# A minibinder against an Enterococcus competence protein

Target, a competence protein from Enterococcus: MRKKRIFEGKVLSEELSADWDYFFETAAVFNYLNMEEITLVCPVPGKKDTLVLQDRQAYIANEGPLEMIEKFFSTHRLMDYRLMRRTCQSLKGLPSQKVPIVNAHFVLFPITKPEESIWLNPLAVFQLSENNGLCSVQLTNGLTLEIPMIKQSFISLACKAVYSLATYRQDYSLRLLTNGQPLNYVSLPATPFGQTLSRQGMLQQWFLTPGEFANRYKQEEHLHWYRELEDCSALIV

Starting minibinder, 77 residues: GYGIVERILRKAFDLEGAAEAVVHILRDHGASAEQVRRVRQAVEQMLRDAEPSEVDDREAARIAIPRLAELERELLS

Predicted structure:
């Protein structure tokens, strides 16, 4: 039987530590071709490297957190983060800042400025606690993150990420649930944090109509192509 | 210049939309039948060059080619 809490007892923060040394010494080189679920993207303090937790293993990527995510998504022909951000900014009820990135299998949301942020899968969170008034995030794999954020702010961001995943699944799935809720598209884990998310009103009612997100993303992608093609004077002249 | 069309088709999230966008852009910029033919030929080469494992690249090309051919015929009529 595989051990579920493979990082039990490890604690990471913005300060280098013996636990950071453990990951730096034991993690493999990140392989962008591996399309397994990512649970954490965490910048290594003081370096341009990023810790990536994927499918029960730890990896180091030689890029910053957003660069790594953009390269991963591009490699798999998934959504472009710039287009995702523009899409969310143009729609009511989706986040305009700290915008999550999503595919059919998982969502990641940033806790701070996307370029330099820790990114988390909200479904990989076991529970939240406080340490000196700030949020301590325990993941289902046993890892604890000490982050510079209060619990309520973390819950709000995680909720918006789950809503975004539900929206993606609704708009791009082959099956539409005619009287469903966002949580009909996302199975929350049987954890204290899953219970916290299940009580959030945002996840119990749709604010967008079916197809609205997908149609707007399509428009943003088309606009991007037009802007890129403005320099194709050879086609016009 | 025609390399930008290949980049769009290789990176597009919406494969049908990419083909539609390429045709729309060519029309909007007043492309000649000859220019459309050159674009179609570049996309046909993209399809020939694609590895079998590049399923989406091949599909994007397959979707775009008949639409480009139709535009080419329209511009000659």
């Amino acid at each position: 039987m595989r051990k579920k809490r493979i990082f039990e007892g490890k604690v990471l923060s913005e300060e280098l530590s013996a636990d950071w040394d453990y990951f730096f010494e034991t993690a493999a080189v990140f392989n962008y071709l591996n399309m397994e679920e990512i649970t954490l993207v965490c910048p290594v303090p003081g370096k341009k490297d990023t810790l990536v937790l994927q499918d029960r293993q730890a990896y180091i990527a030689n890029e910053g957190p957003l660069e790594m995510i953009e390269k991963f998504f591009s490699t798999h022909r998934l959504m472009d983060y710039r287009l995702m951000r523009r899409t969310c900014q143009s729609l009511k009820g989706l986040p305009s800042q700290k915008v999550p990135i999503v595919n059919a299998h998982f969502v990641l949301f940033p806790i701070t400025k996307p370029e330099e942020s820790i990114w988390l899968n909200p479904l990989a969170v076991f529970q939240l606690s406080e340490n000196n008034g700030l949020c301590s995030v325990q993941l289902t794999n046993g890892l604890t993150l000490e982050i510079p954020m209060i619990k309520q702010s973390f819950i709000s961001l995680a909720c918006k990420a789950v809503y975004s995943l539900a929206t993606y699944r609704q708009d791009y799935s082959l099956r539409l649930l005619t009287n469903g809720q966002p949580l009909n598209y996302v199975s929350l884990p049987a954890t204290p944090f899953g219970q916290t998310l299940s009580r959030q009103g945002m996840l119990q009612q749709w604010f967008l109509t079916p197809g609205e997100f997908a149609n707007r993303y399509k428009q943003e992608e088309h606009l991007h192509w037009y802007r890129e093609l403005e320099d194709c004077s050879a086609l016009i002249v | 210049g025609y390399g930008i069309v290949e980049r769009i088709l290789r990176k597009a999230f919406d494969l049908e939309g990419a083909a539609e966008a390429v045709v729309h852009i060519l029309r909007d910029h007043g492309a000649s039948a000859e220019q459309v033919r050159r674009v179609r030929q570049a996309v046909e080469q993209m399809l020939r060059d694609a590895e079998p494992s590049e399923v989406d690249d091949r599909e994007a090309a397959r979707i775009a080619i008949p639409r480009l051919a139709e535009l080419e015929r329209e511009l000659l009529s």

The site centres on the target's helical C-terminal region, which presents Tyr217, Lys218, Glu221, Trp225, Tyr226 and Leu229. Beside it lie the target's Tyr168 and Tyr172 and a loop carrying Arg77, Leu78 and Met79. All structures and binding outcomes here are computational estimates, and none has been measured.

Each design makes one replacement in the baseline, the best binder so far.

## Binder helix 1 and the start of helix 2

What does I8Y, in helix 1, do to the starting design?

Result: Predicted affinity falls sharply. Binder Ile8 rests against target Trp225 and Leu229, whereas the tyrosine design cannot be placed reliably on the target. The ring is probably too bulky for this space.

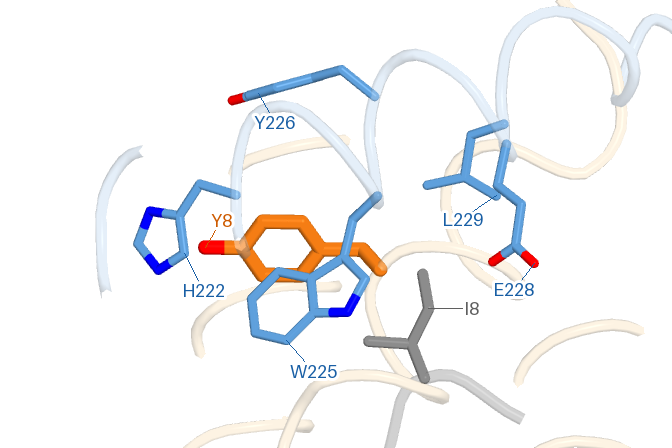
I8Y is laid onto the earlier pose, with the old side chain gray, the new one orange, and target residues including Trp225 and Leu229 blue. Here and below, any dashes link polar atoms that lie close in one sampled model; the text follows the consensus of the predictions, so the two can differ.

How does L15D, at the start of helix 2, fare?

Result: It comes out behind in the prediction. Binder Leu15 only grazes target Arg77, and with aspartate the binding arrangement becomes uncertain. So faint a contact does not explain the loss.

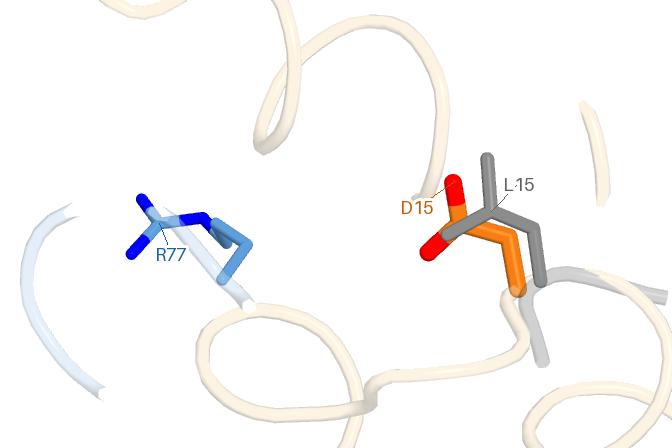
L15D is shown beside target Arg77.

What follows from L9E in helix 1?

Result: This replacement is expected to reduce affinity greatly. Binder Leu9 makes a backbone hydrogen bond to target Arg77, and the glutamate design yields no dependable complex. Glutamate has the same backbone, so the cause may be the exchange of a hydrophobic side chain for a charge that is costly to bury.

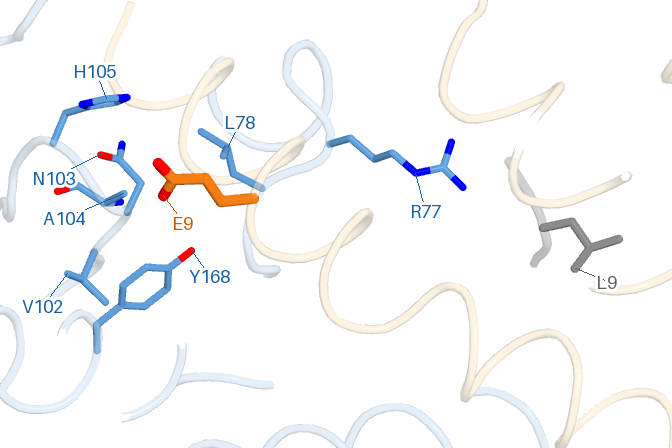
L9E is laid onto the earlier pose near target Arg77, Leu78, Val102 and Tyr168.

## Around target Trp225 and the Arg77 loop

How does A21V, in helix 2, compare with the starting design?

Result: Predicted affinity increases, and this design becomes the baseline. Binder Ala21 touches only target Trp225, while valine also reaches His222 and Tyr226. The wider packing against these rings appears to outweigh a lost salt bridge between binder Asp14 and target Lys218.

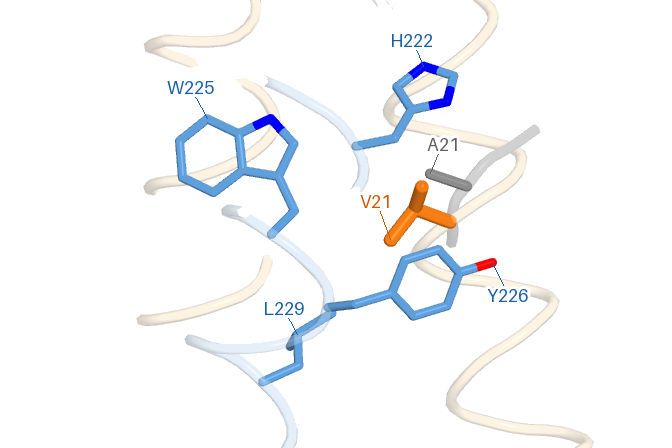
A21V is shown with target His222, Trp225, Tyr226 and Leu229.

With Val21 in place, what does I8F do in helix 1?

Result: The design comes out far behind in the prediction. Isoleucine's fit against target Trp225 and Leu229 gives way to a complex that cannot be modelled with confidence. Phenylalanine lacks tyrosine's hydroxyl yet fares similarly, which suggests that the ring itself is the obstacle.

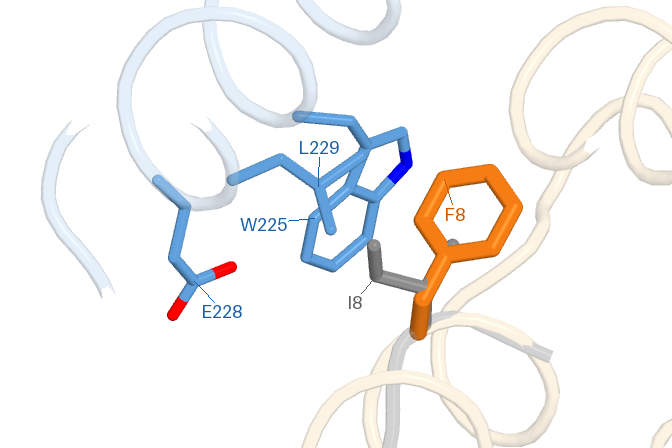
I8F is laid onto the earlier pose beside target Trp225, Glu228 and Leu229.

What comes of the charge reversal D56K in helix 4?

Result: Predicted affinity holds about level, and the baseline keeps Asp56. Aspartate and lysine both lie against target Arg77, so this contact seems to depend little on charge.

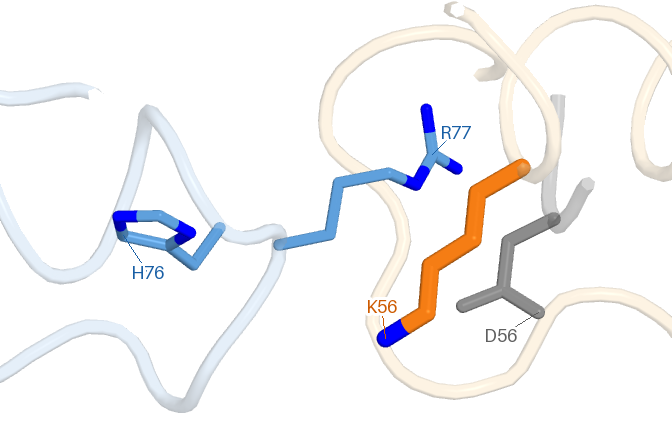
D56K is shown with target His76 and Arg77.

How does F13N, in the loop after helix 1, turn out?

Result: Predicted affinity decreases steeply. Binder Phe13 nestles among target Met79, Tyr168, Tyr172 and Tyr217, with a backbone hydrogen bond to Glu221. No trustworthy placement emerges with asparagine, which is probably too small and polar for this largely aromatic pocket.

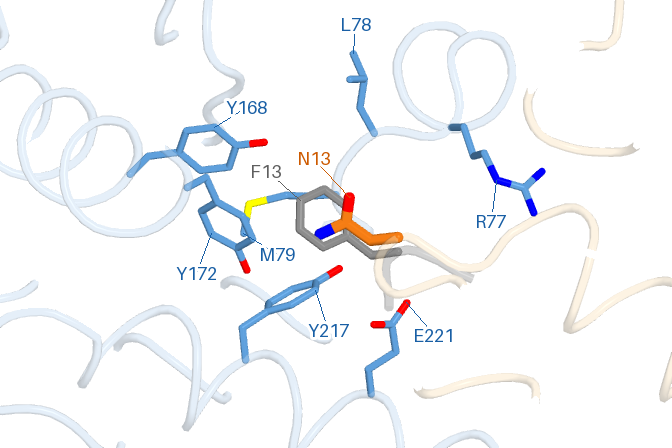
F13N is shown among target residues including Met79, Tyr168, Tyr172 and Tyr217.

What is the effect of K11H, at the end of helix 1?

Result: The prediction is essentially a tie, so Lys11 stays. The binder's lysine leans on target Trp225, whereas histidine only brushes Ser74, Arg77 and Glu221. The lysine's packing therefore appears dispensable.

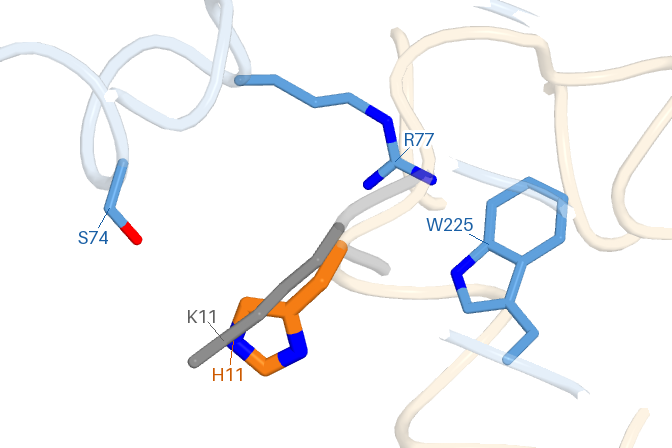
K11H is shown near target Ser74, Arg77 and Trp225.

Where does V21L, in helix 2, rank against the baseline?

Result: Expected affinity is about the same, and Val21 is retained. Both side chains meet target His222, Trp225 and Tyr226. Elsewhere, gains and losses may cancel: binder Ile4 and Arg7 pick up target Trp225, for example, while binder Ile8 loses target Leu229.

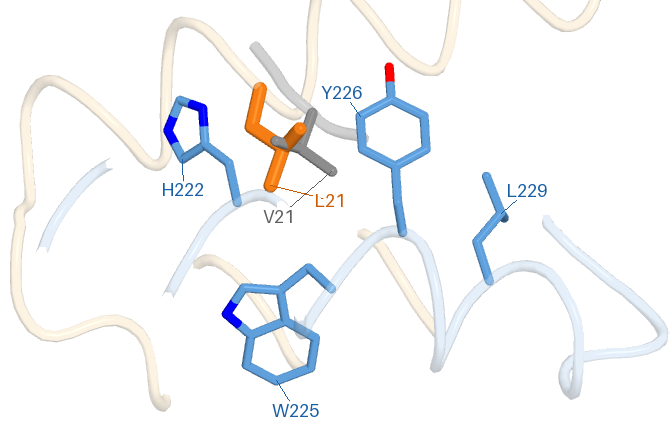
V21L is shown against target His222, Trp225, Tyr226 and Leu229.

## Toward the target's C-terminus

What happens with V39I in helix 3?

Result: It comes out ahead in the prediction and joins A21V in the baseline. Binder Val39 has no consistent contact with the target, while isoleucine just reaches target Leu235 and Ile236. Binder Ile4 also loses target Cys232. The extra hydrophobic reach may help, but such light contacts do not fully explain the gain.

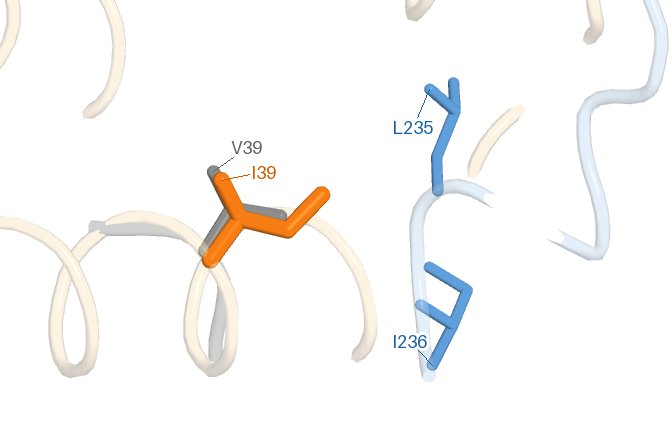
V39I is shown near target Leu235 and Ile236.

How does Q35M, also in helix 3, perform?

Result: Predicted affinity falls, so Gln35 remains. The binder's glutamine sits against target Ile236, and methionine touches both Ile236 and Val237. These contacts leave the decline unexplained, and touching more residues need not make a better design.

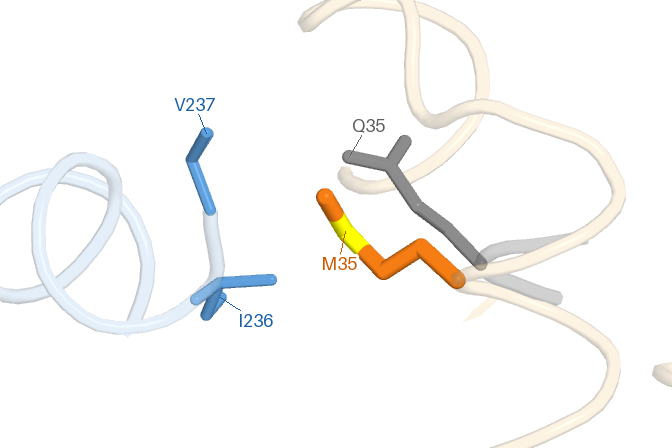
Q35M is shown beside target Ile236 and Val237.

What does I25F do in helix 2?

Result: It is expected to enhance affinity greatly and is carried into the baseline. Binder Ile25 contacts target Tyr226 and Leu229, and phenylalanine keeps both while extending to Glu230 and Ser233. Its broad ring probably covers this helical surface more fully. Other contacts shift too: target Trp225 gains binder Lys11 and loses binder Ala18, and binder Asp14 gives up a hydrogen bond to target His222.

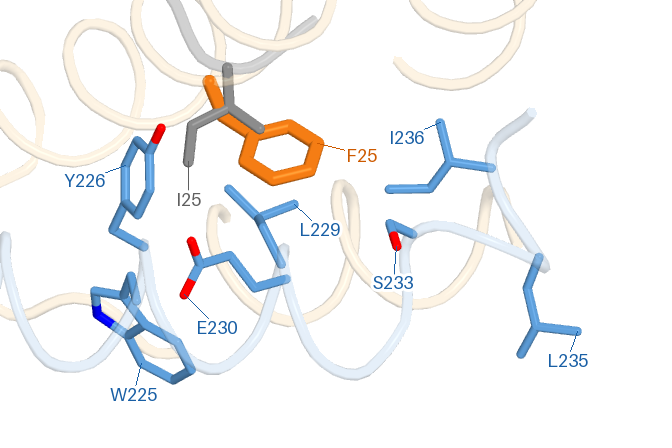
I25F is shown with target residues including Tyr226, Leu229, Glu230 and Ser233.

## Charges facing target Lys218 and Arg77

How does the loop replacement D14Y compare with this baseline?

Result: Predicted affinity hardly moves, and Asp14 is kept. The binder's aspartate lies against target Lys218 and makes a backbone hydrogen bond to Glu221. Tyrosine preserves both, adds packing with target Tyr172 and Tyr217, and hydrogen-bonds to Tyr172 and the backbone of Ala214. Loss of the salt bridge from binder Glu20 to target Lys218 may offset these additions.

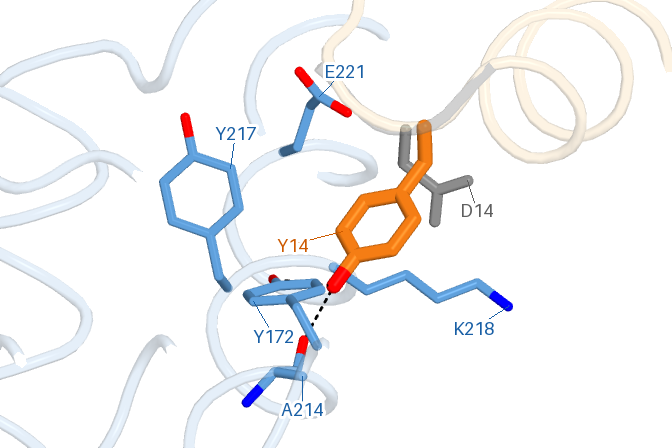
D14Y is shown among target Tyr172, Ala214, Tyr217, Lys218 and Glu221.

What follows from the charge reversal D57K in helix 4?

Result: The design finishes roughly even in the prediction, leaving Asp57 in place. The binder's aspartate forms a salt bridge with target Arg77, which lysine merely skims. The bridge may be worth little because pairing charges costs them favorable interactions with water.

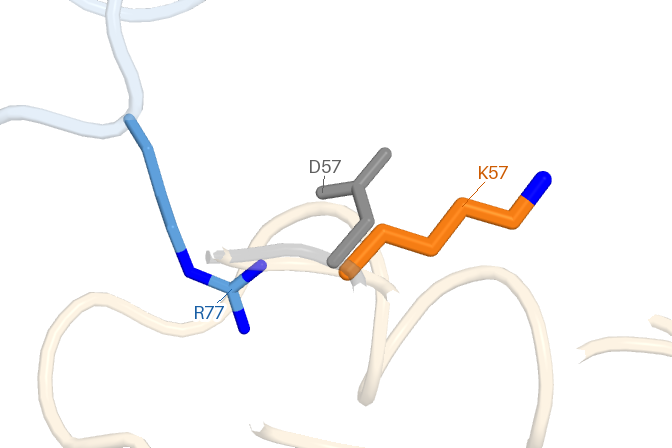
D57K is shown beside target Arg77.

What is the effect of E20D in helix 2?

Result: No clear change in affinity is predicted, and Glu20 stays. The binder's glutamate forms a salt bridge with target Lys218, while the shorter aspartate makes only glancing contact with target His222. This bridge seems to contribute little as well, which weakens it as an explanation for the D14Y tie.

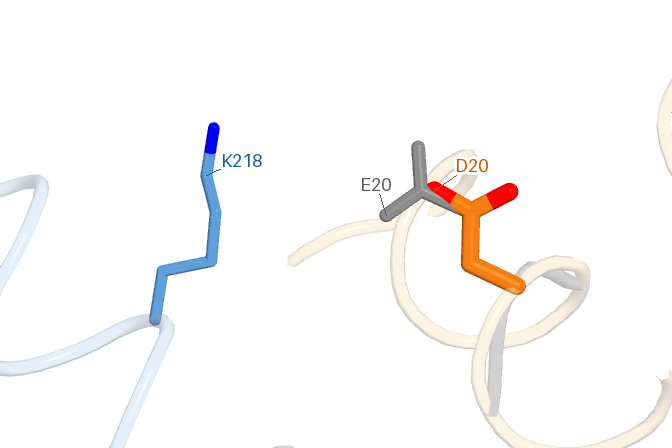
E20D is shown beside target Lys218.

## The whole interface

The best design combines A21V, V39I and I25F, and comes out far ahead of the start in the prediction, with a confidently modelled interface.

Its sequence: GYGIVERILRKAFDLEGAAEVVVHFLRDHGASAEQVRRIRQAVEQMLRDAEPSEVDDREAARIAIPRLAELERELLS

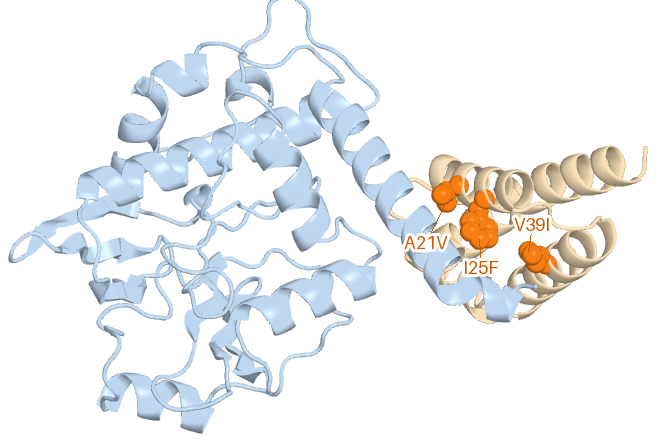
The final complex shows the target in pale blue and the binder in pale orange, with the side chains changed by A21V, V39I and I25F as orange spheres.

The predictions favor hydrophobic side chains sized to their places along the target's C-terminal region. On the binder, that means isoleucine at position 8 against target Trp225 and Leu229, valine or leucine at 21, phenylalanine at 25 and isoleucine at 39. They also favor keeping binder Phe13 in its tyrosine-lined pocket, within a stretch whose backbone hydrogen-bonds to target Arg77 and Glu221.

Binder positions 11, 14, 20, 56 and 57 each tolerate the one replacement tried, even where a salt bridge disappears. The choices to avoid, by these predictions, are tyrosine or phenylalanine at 8, an acidic residue in place of Leu9 or Leu15, a small polar residue such as asparagine at 13, and methionine at 35.